Engineer: What surface does this minibinder cover on its target, a bacterial CENP-V/GFA domain-containing protein?

Target: MNWNTTCHCGAVSVRLAKAPEEIAECNCSLCFSHGILWSYMSPRDVVIEGATRTYNRADRENPNSDLHFCATCGCTTHWSATAGLIERMGGEVDMMGVNMRLFDPAQLSGLKLSFPDGRGWSGEGPWGYAREHEVMR

Starting binder: QVRDFYLQFRGQTVFFRVVDGYIFVYQNGNRFVKLKKESNDLEDIEKQVKKAAKAKNDMFSER

A model of the two together, with the target as the first chain:
Amino acid sequence: MNWNTTCHCGAVSVRLAKAPEEIAECNCSLCFSHGILWSYMSPRDVVIEGATRTYNRADRENPNSDLHFCATCGCTTHWSATAGLIERMGGEVDMMGVNMRLFDPAQLSGLKLSFPDGRGWSGEGPWGYAREHEVMR
Amino acid sequence: QVRDFYLQFRGQTVFFRVVDGYIFVYQNGNRFVKLKKESNDLEDIEKQVKKAAKAKNDMFSER
Repeated sequence: MNWNTTCHCGAVSVRLAKAPEEIAECNCSLCFSHGILWSYMSPRDVVIEGATRTYNRADRENPNSDLHFCATCGCTTHWSATAGLIERMGGEVDMMGVNMRLFDPAQLSGLKLSFPDGRGWSGEGPWGYAREHEVMR
Repeated sequence: QVRDFYLQFRGQTVFFRVVDGYIFVYQNGNRFVKLKKESNDLEDIEKQVKKAAKAKNDMFSER
């Protein structure tokens, strides 16, 4: 199965080297307001081509991620680590997120769907979930 | 030589693997950072791991 897609207007392309196993619907205010479905993976497995613009968390002094969107149609494409996050981690960050809403819904069928509770997590203890895991239909 | 370790950070278990001159740090089964090892002393290695874990927690916190 081919894991290639574009934003709505076609200007930004996304290619995954590996099939994703899980999709996460985080309920934090950023993810919820943008309607994002994340799949997390190594940047080495993702090719993004085309012009994007970024949103750095305007509510934070030193944001950890850039939220990318197509410069033409506005579709959220991915997040990437900022230089600040790389410095604070002290090493090579091996994680990014791809917005799975860019793929054909039929292609997502059968993937595990989880609901991380980003809104409610205190920053301490185990990362929790807002509800039971499902399977993408 | 692969050496596997666990530590507690902010109520979470953090797994790390030391291989040659590198430290690979995992949470929830996923590697999130590759660190260059700065010391052979386990206490110093744990300091590096905790610094990375703190940065990751701060990344996903609503607060």

Analyst: It covers a patch of loops and nearby hydrophobic side chains. The binder's fourth strand pairs with the backbone of target Glu92 and Asp94, while its helix and tail reach target Met89, Met95, Trp79, Trp121 and Ser29. All structures and outcomes here are computed, with each effect drawn from a predicted interface rather than a measurement.

Engineer: For the first trial, rate Phe32Trp/Glu62Asp as positive, negative or null for affinity.

Analyst: Strongly positive, by prediction, and it becomes the running best. On the fourth strand, binder Trp32 keeps the contacts with target Asp94 and Met95, and its larger ring adds Trp79, Leu85 and Val93. In the tail, binder Asp62 still hydrogen-bonds to target Ser29, trading Arg119 for Cys28 and a backbone bond to Gly118. Either substitution could account for the gain.

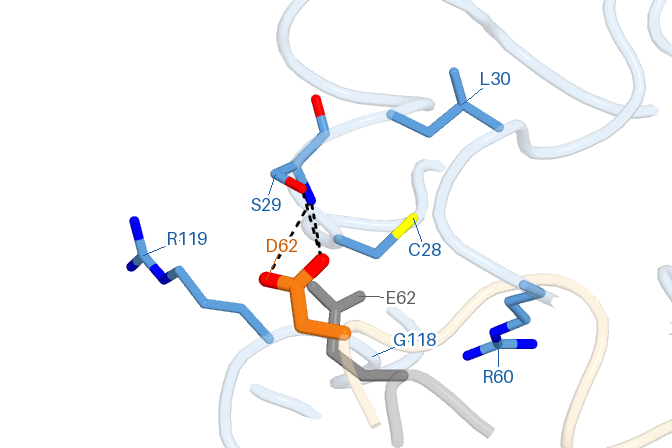
Glu62Asp near target Cys28, Ser29 and Gly118, with the old side chain gray, the new one orange and target residues blue. Only one of the repeated predictions is pictured each time, with dashes for its possible hydrogen bonds; a bond that most other predictions lack is treated as absent in the text.

Engineer: What's Lys51Val/Ala55Ser likely to do to binding?

Analyst: Diminish it greatly, the prediction says. In the binder's helix, Lys51 hydrogen-bonds to the backbone of target Arg88, and Ala55 bonds through its own backbone to target Asn64. The variant has no reliable placement. Valine cannot make lysine's side-chain bond, and both new residues are poorer helix formers, which may contribute.

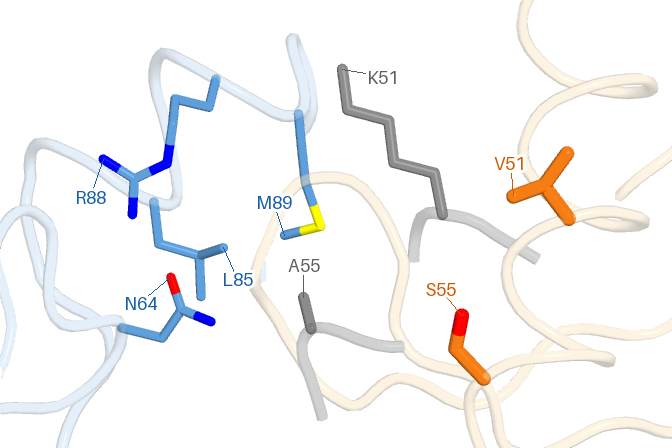
Lys51Val/Ala55Ser overlaid on the earlier pose, beside target Asn64, Arg88 and Met89.

Engineer: Hypothetically, would Arg10Lys/Asn28Ser/Ala52Gly make binding worse or better?

Analyst: Far worse, as modelled. Binder loop residue Arg10 lies against target Trp121 and Pro126 and shares a backbone bond with Trp127. Binder Asn28 only grazes target Tyr40 and Tyr129, as binder Ala52 does target Met89. The variant's position is uncertain, but lysine lacks arginine's flat stacking group, and glycine may loosen the helix.

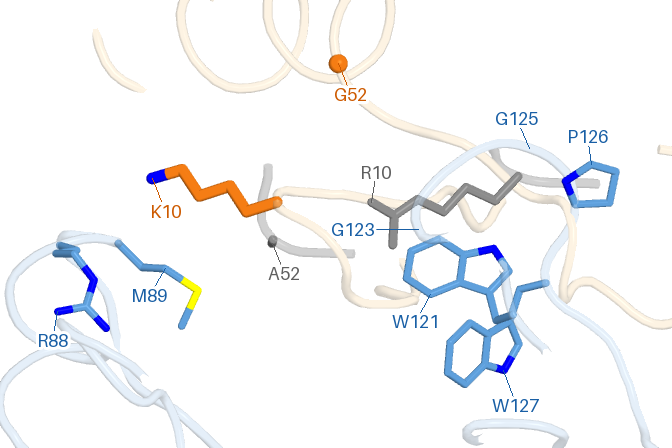
Arg10Lys and Ala52Gly overlaid on the earlier pose, with target Met89, Trp121 and Trp127.

Engineer: How would you rate Lys34Glu/Phe60Asn for affinity?

Analyst: Negative, in the prediction. Binder Phe60 extends from the helix into a hydrophobic pocket of target Leu30, Cys31, Trp38 and Trp79. Polar Asn60 instead hydrogen-bonds to target Trp38, Tyr40 and Trp127. The binder shifts, and its residue 34 gives up backbone pairing with target Glu92 for a salt bridge to Lys18, near the like charge of Asp45. The new bonds apparently fail to repay the lost pocket and pairing.

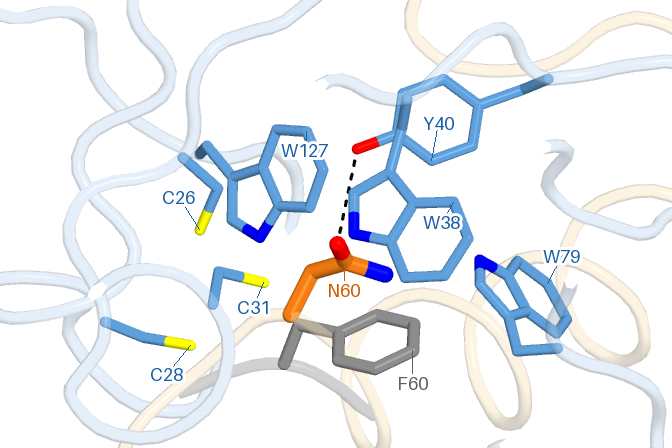
Phe60Asn among target Trp38, Tyr40, Trp79 and Trp127.

Engineer: What is Trp32Phe/Lys56Tyr likely to do?

Analyst: It's expected to diminish binding. The smaller binder Phe32 keeps target Asp94 and Met95 but loses Trp79, Leu85 and Val93. Binder helix position 56 rests on target Met95 with either side chain. Binder Phe60 also leaves target Leu30 and Cys31, so thinner hydrophobic packing is a plausible cause.

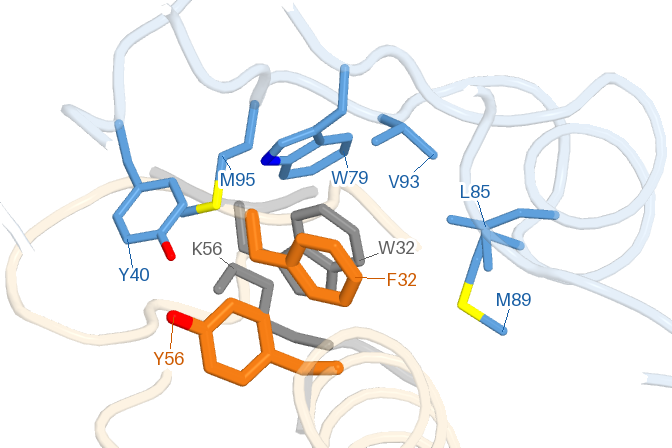
Trp32Phe/Lys56Tyr beside target Trp79, Leu85, Val93 and Met95.

Engineer: Would Arg10Ala/Asn57Ser/Arg63Leu make this a worse binder or a better one?

Analyst: A much worse one, by prediction. In the running best, binder Arg10 contacts target Trp121, Pro126 and Trp127, and binder Asn57 also meets Trp127. The binder's terminal Arg63 lies along target Trp121 to Gly123, bonding to the Ser122 backbone. No dependable arrangement emerges for the variant, perhaps because all three substitutions disturb its hold on one target loop.

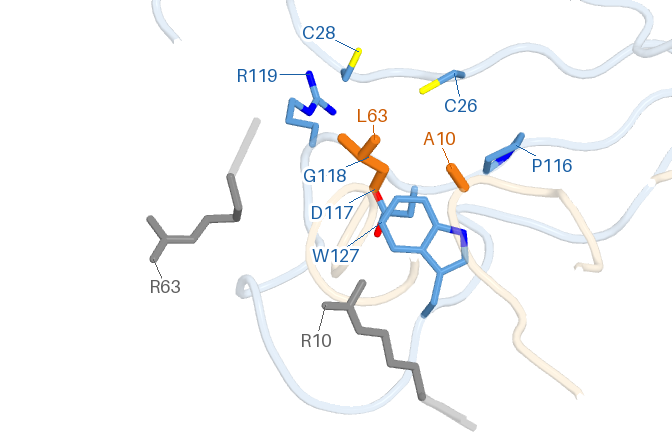
Arg10Ala and Arg63Leu overlaid on the earlier pose, near target Gly118, Arg119 and Trp127.

Engineer: Is Gln27His/Phe60Pro positive, negative or null?

Analyst: Strongly negative for computed affinity. Binder Gln27, on the third strand, only brushes target Met95, whereas binder Phe60 fills the pocket by target Trp38 and Trp79. The variant cannot be placed with confidence. Proline is the likelier cause, since it removes the aromatic ring and tends to break helices.

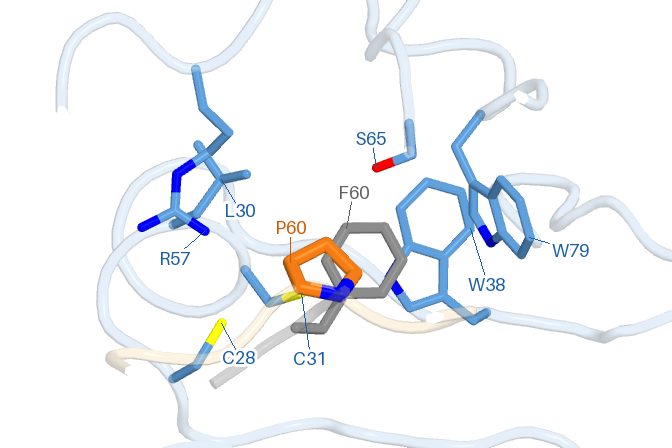
Phe60Pro with target Leu30, Cys31, Trp38 and Trp79.

Engineer: What should Lys34Tyr/Asp58Met do to binding?

Analyst: Weaken it sharply, as modelled. Binder Lys34 pairs with and lies against target Glu92, and binder Asp58, in the helix, bonds through its backbone to target Arg60. Backbone bonds could in principle survive both substitutions, and the variant has no trustworthy pose, so the contacts leave this result unexplained.

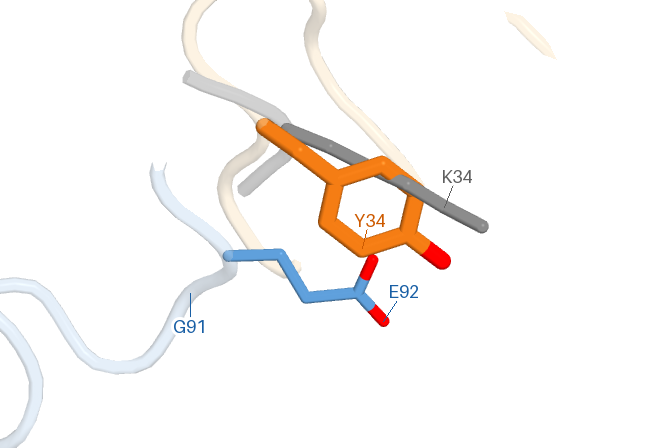
Lys34Tyr overlaid on the earlier pose, beside target Gly91 and Glu92.

Engineer: Hypothetically, is binding worse or better with Phe60Trp/Ser61Trp?

Analyst: Predicted binding is far worse. Binder Trp60 sits outside phenylalanine's pocket, against target Tyr40, Trp121 and Trp127. Next along the helix, binder Trp61 keeps the backbone bond to target Arg60, loses the one to Arg57, and reaches Ser122 and Gly123. Binder Arg10 also loses target Trp121 and Trp127. The two bulky rings may crowd this end of the interface.

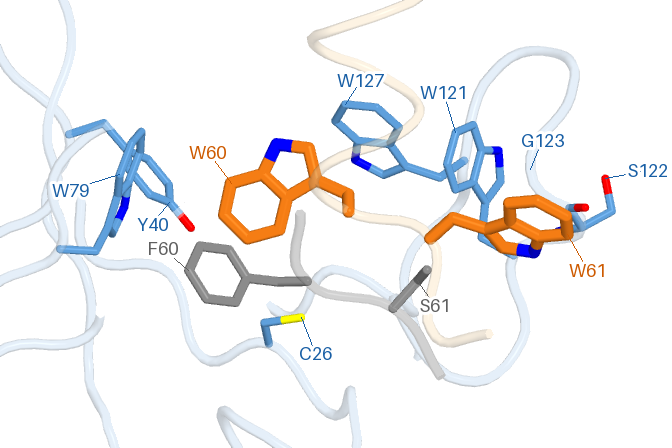
Phe60Trp/Ser61Trp among target Tyr40, Trp121, Ser122 and Trp127.

Engineer: Rate Ile45Arg/Phe60Met for affinity.

Analyst: Heavily negative, by prediction. Binder Ile45 is a helix residue with no consistent target contact, so arginine there might act through the binder's own fold. Methionine replaces the flat, pocket-filling ring of binder Phe60 with a flexible chain. Either could matter, and the variant's placement is too uncertain to tell.

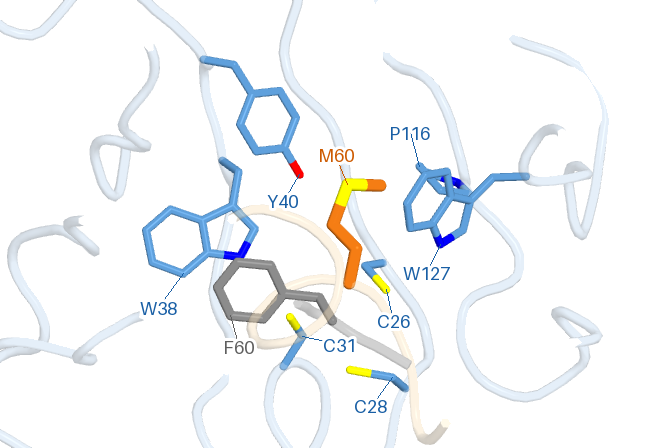
Phe60Met near target Cys31, Trp38, Tyr40 and Trp127.

Engineer: What's the likely effect of Asn28Arg/Val33Leu?

Analyst: A large drop in predicted binding. Where binder Asn28 barely reaches the target from its loop, Arg28 forms a salt bridge with target Glu22 and hydrogen bonds with Ser114 and Tyr129. Binder strand position 33 touches target Met89 and Val93 either way. These contacts don't explain the drop, and they show that extra bonds need not improve a design.

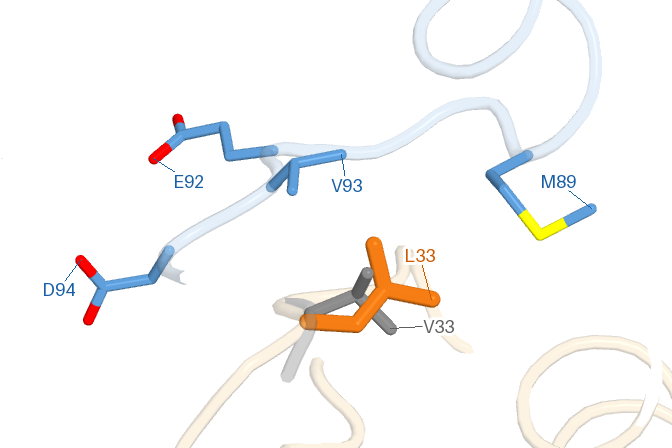
Val33Leu beside target Met89 and Val93.

Engineer: Would Trp32Phe/Phe60Met leave binding worse or better?

Analyst: Much worse, as computed. Binder Phe32 retains target Val93, Asp94 and Met95 but loses Trp79 and Leu85. Binder Met60 lies on target Tyr40 and Trp127, outside the pocket. Both positions thus let go of target Trp79, which may weaken the hydrophobic center of the interface.

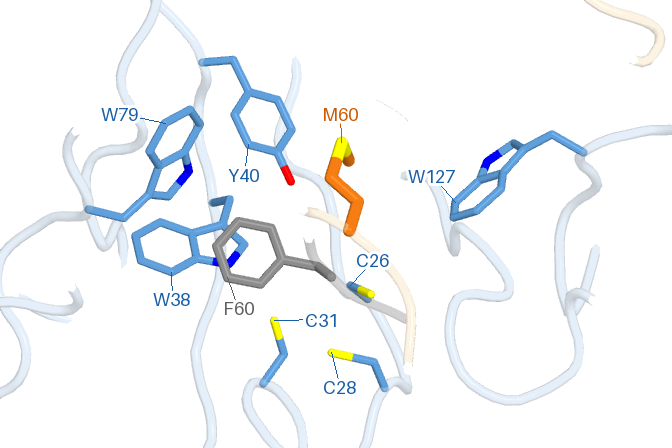
Phe60Met with target Trp38, Tyr40, Trp79 and Trp127.

Engineer: Positive, negative or null for Trp32Phe/Asn57Met?

Analyst: Positive for predicted affinity, and this becomes the running best. Binder Phe32 keeps target Leu85, Asp94 and Met95, while binder Met57, in the helix, only skims target Trp127, where asparagine rests against it. Elsewhere, binder Gln12, Asn28 and Lys51 gain target Trp127, Tyr40 and Met89 respectively, and binder Arg31 loses its salt bridge to target Asp94. Trp32Phe also appears in two losing trials, which points to Met57, though its own contacts offer no explanation.

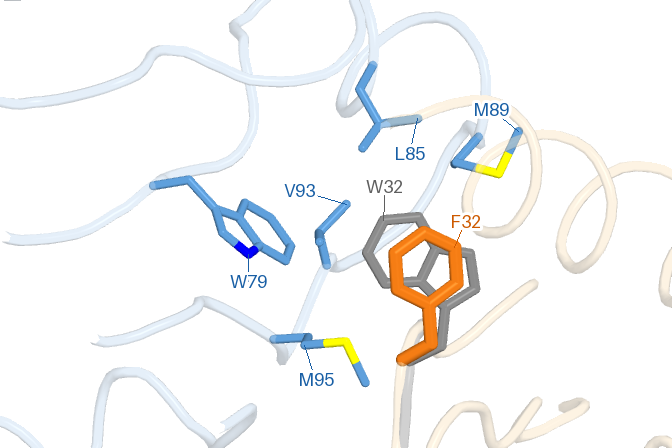
Trp32Phe among target Trp79, Leu85, Val93 and Met95.

Engineer: What's Arg10Phe/Arg31Tyr/Ser61Gln likely to do to that design?

Analyst: Reduce its binding, according to the prediction. Binder Phe10 keeps target Trp121 and the Trp127 backbone bond and adds Glu124, but no longer packs against Pro126 or Trp127. On the strand, binder Tyr31 sits more fully on target Asp94 than arginine does. Binder Gln61 loses serine's side-chain bond to target Arg60. Binder Gln12 and Lys51 also lose hydrogen bonds, so several small losses may add up.

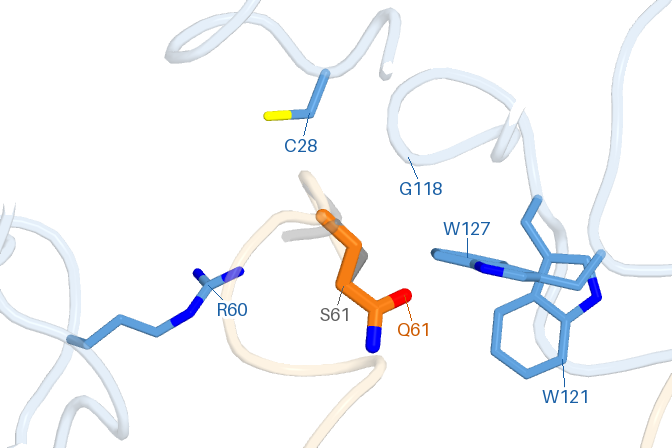
Ser61Gln near target Arg60, Gly118, Trp121 and Trp127.

Engineer: Hypothetically, would Asn30Arg/Met57Asn bind worse or better?

Analyst: Far worse, as modelled. On the fourth strand, binder Arg30 keeps the bond to the backbone of target Tyr40 and adds packing against Tyr40 and Met95. Binder Asn57 touches target Trp121 and Trp127, more than methionine does. The cost may lie elsewhere: binder Arg10 loses its backbone bond to target Trp127, and binder Asn28 and Lys56 lose target Tyr40.

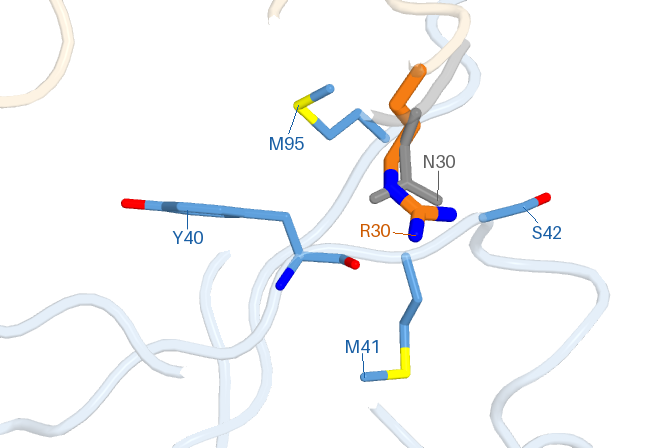
Asn30Arg beside target Tyr40 and Met95.

Engineer: Rate Asn30Arg/Met59Phe/Asp62Glu for affinity.

Analyst: Positive, by prediction, making it the running best. In the helix, binder Phe59 keeps methionine's contacts with target Asn64, Ser65 and Trp79 and adds Leu85. Binder Glu62 leaves target Cys28, Ser29 and Gly118 for salt bridges with Arg57 and Arg60 and a hydrogen bond to Asn64. Binder Arg30 rests on target Tyr40 without the former hydrogen bond. The pose shifts, moving binder Arg10's backbone bond from target Trp127 to Gly125. Charge pairing and a broader ring plausibly help, but no substitution is tested alone.

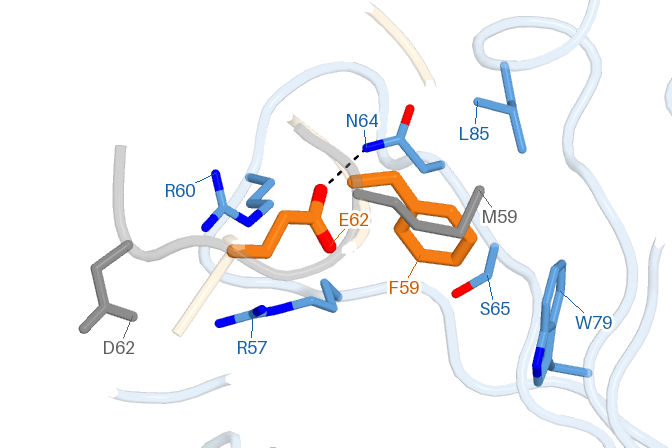
Met59Phe and Asp62Glu, with the old binder overlaid on the new pose, near target Arg57, Arg60, Asn64, Trp79 and Leu85.

Engineer: Which design is best overall?

Analyst: That one, which has a confidently modelled interface and is predicted to bind far better than the start. Positions 32 and 62 are back to their starting residues, so the net change is Asn30Arg/Asn57Met/Met59Phe.

Final binder: QVRDFYLQFRGQTVFFRVVDGYIFVYQNGRRFVKLKKESNDLEDIEKQVKKAAKAKMDFFSER

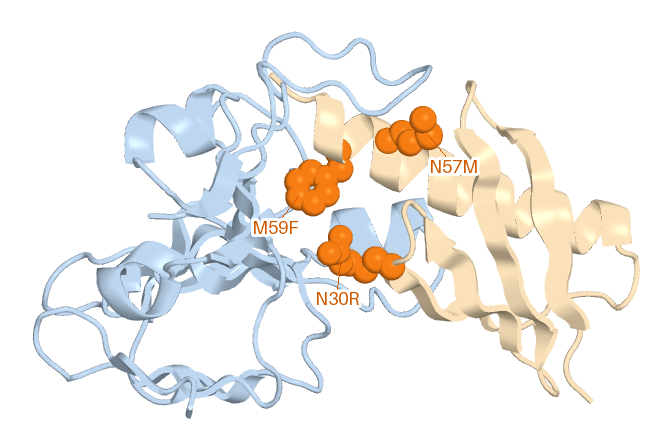
The final complex, with the target pale blue, the binder pale orange and side chains that differ from the start as orange spheres.

Engineer: So what does this target want from a binder?

Analyst: The predictions favor a strand whose positions 32 and 34 pair with the backbone of target Asp94 and Glu92, with an aromatic ring at 32 and valine at 33 covering target Met95 and Met89. Both phenylalanine and tryptophan appear at 32 in improved designs.

In the binder's helix, they favor hydrophobic side chains: Met57 against target Trp121, Phe59 against target Trp79 and Leu85, and Phe60, which in the final pose meets target Tyr40 and Met95. An acidic residue at binder position 62 suits the tail, with glutamate reaching target Arg57 and Arg60. Binder Arg10, Gln12 and Arg63 hold the target loop running from Gly118 to Trp127.

They disfavor every tested variant that replaces binder Phe60, Arg10 or Lys34, along with those that put proline, glycine or valine into the helix. Since the substitutions always come in groups, these preferences remain inferences about individual positions.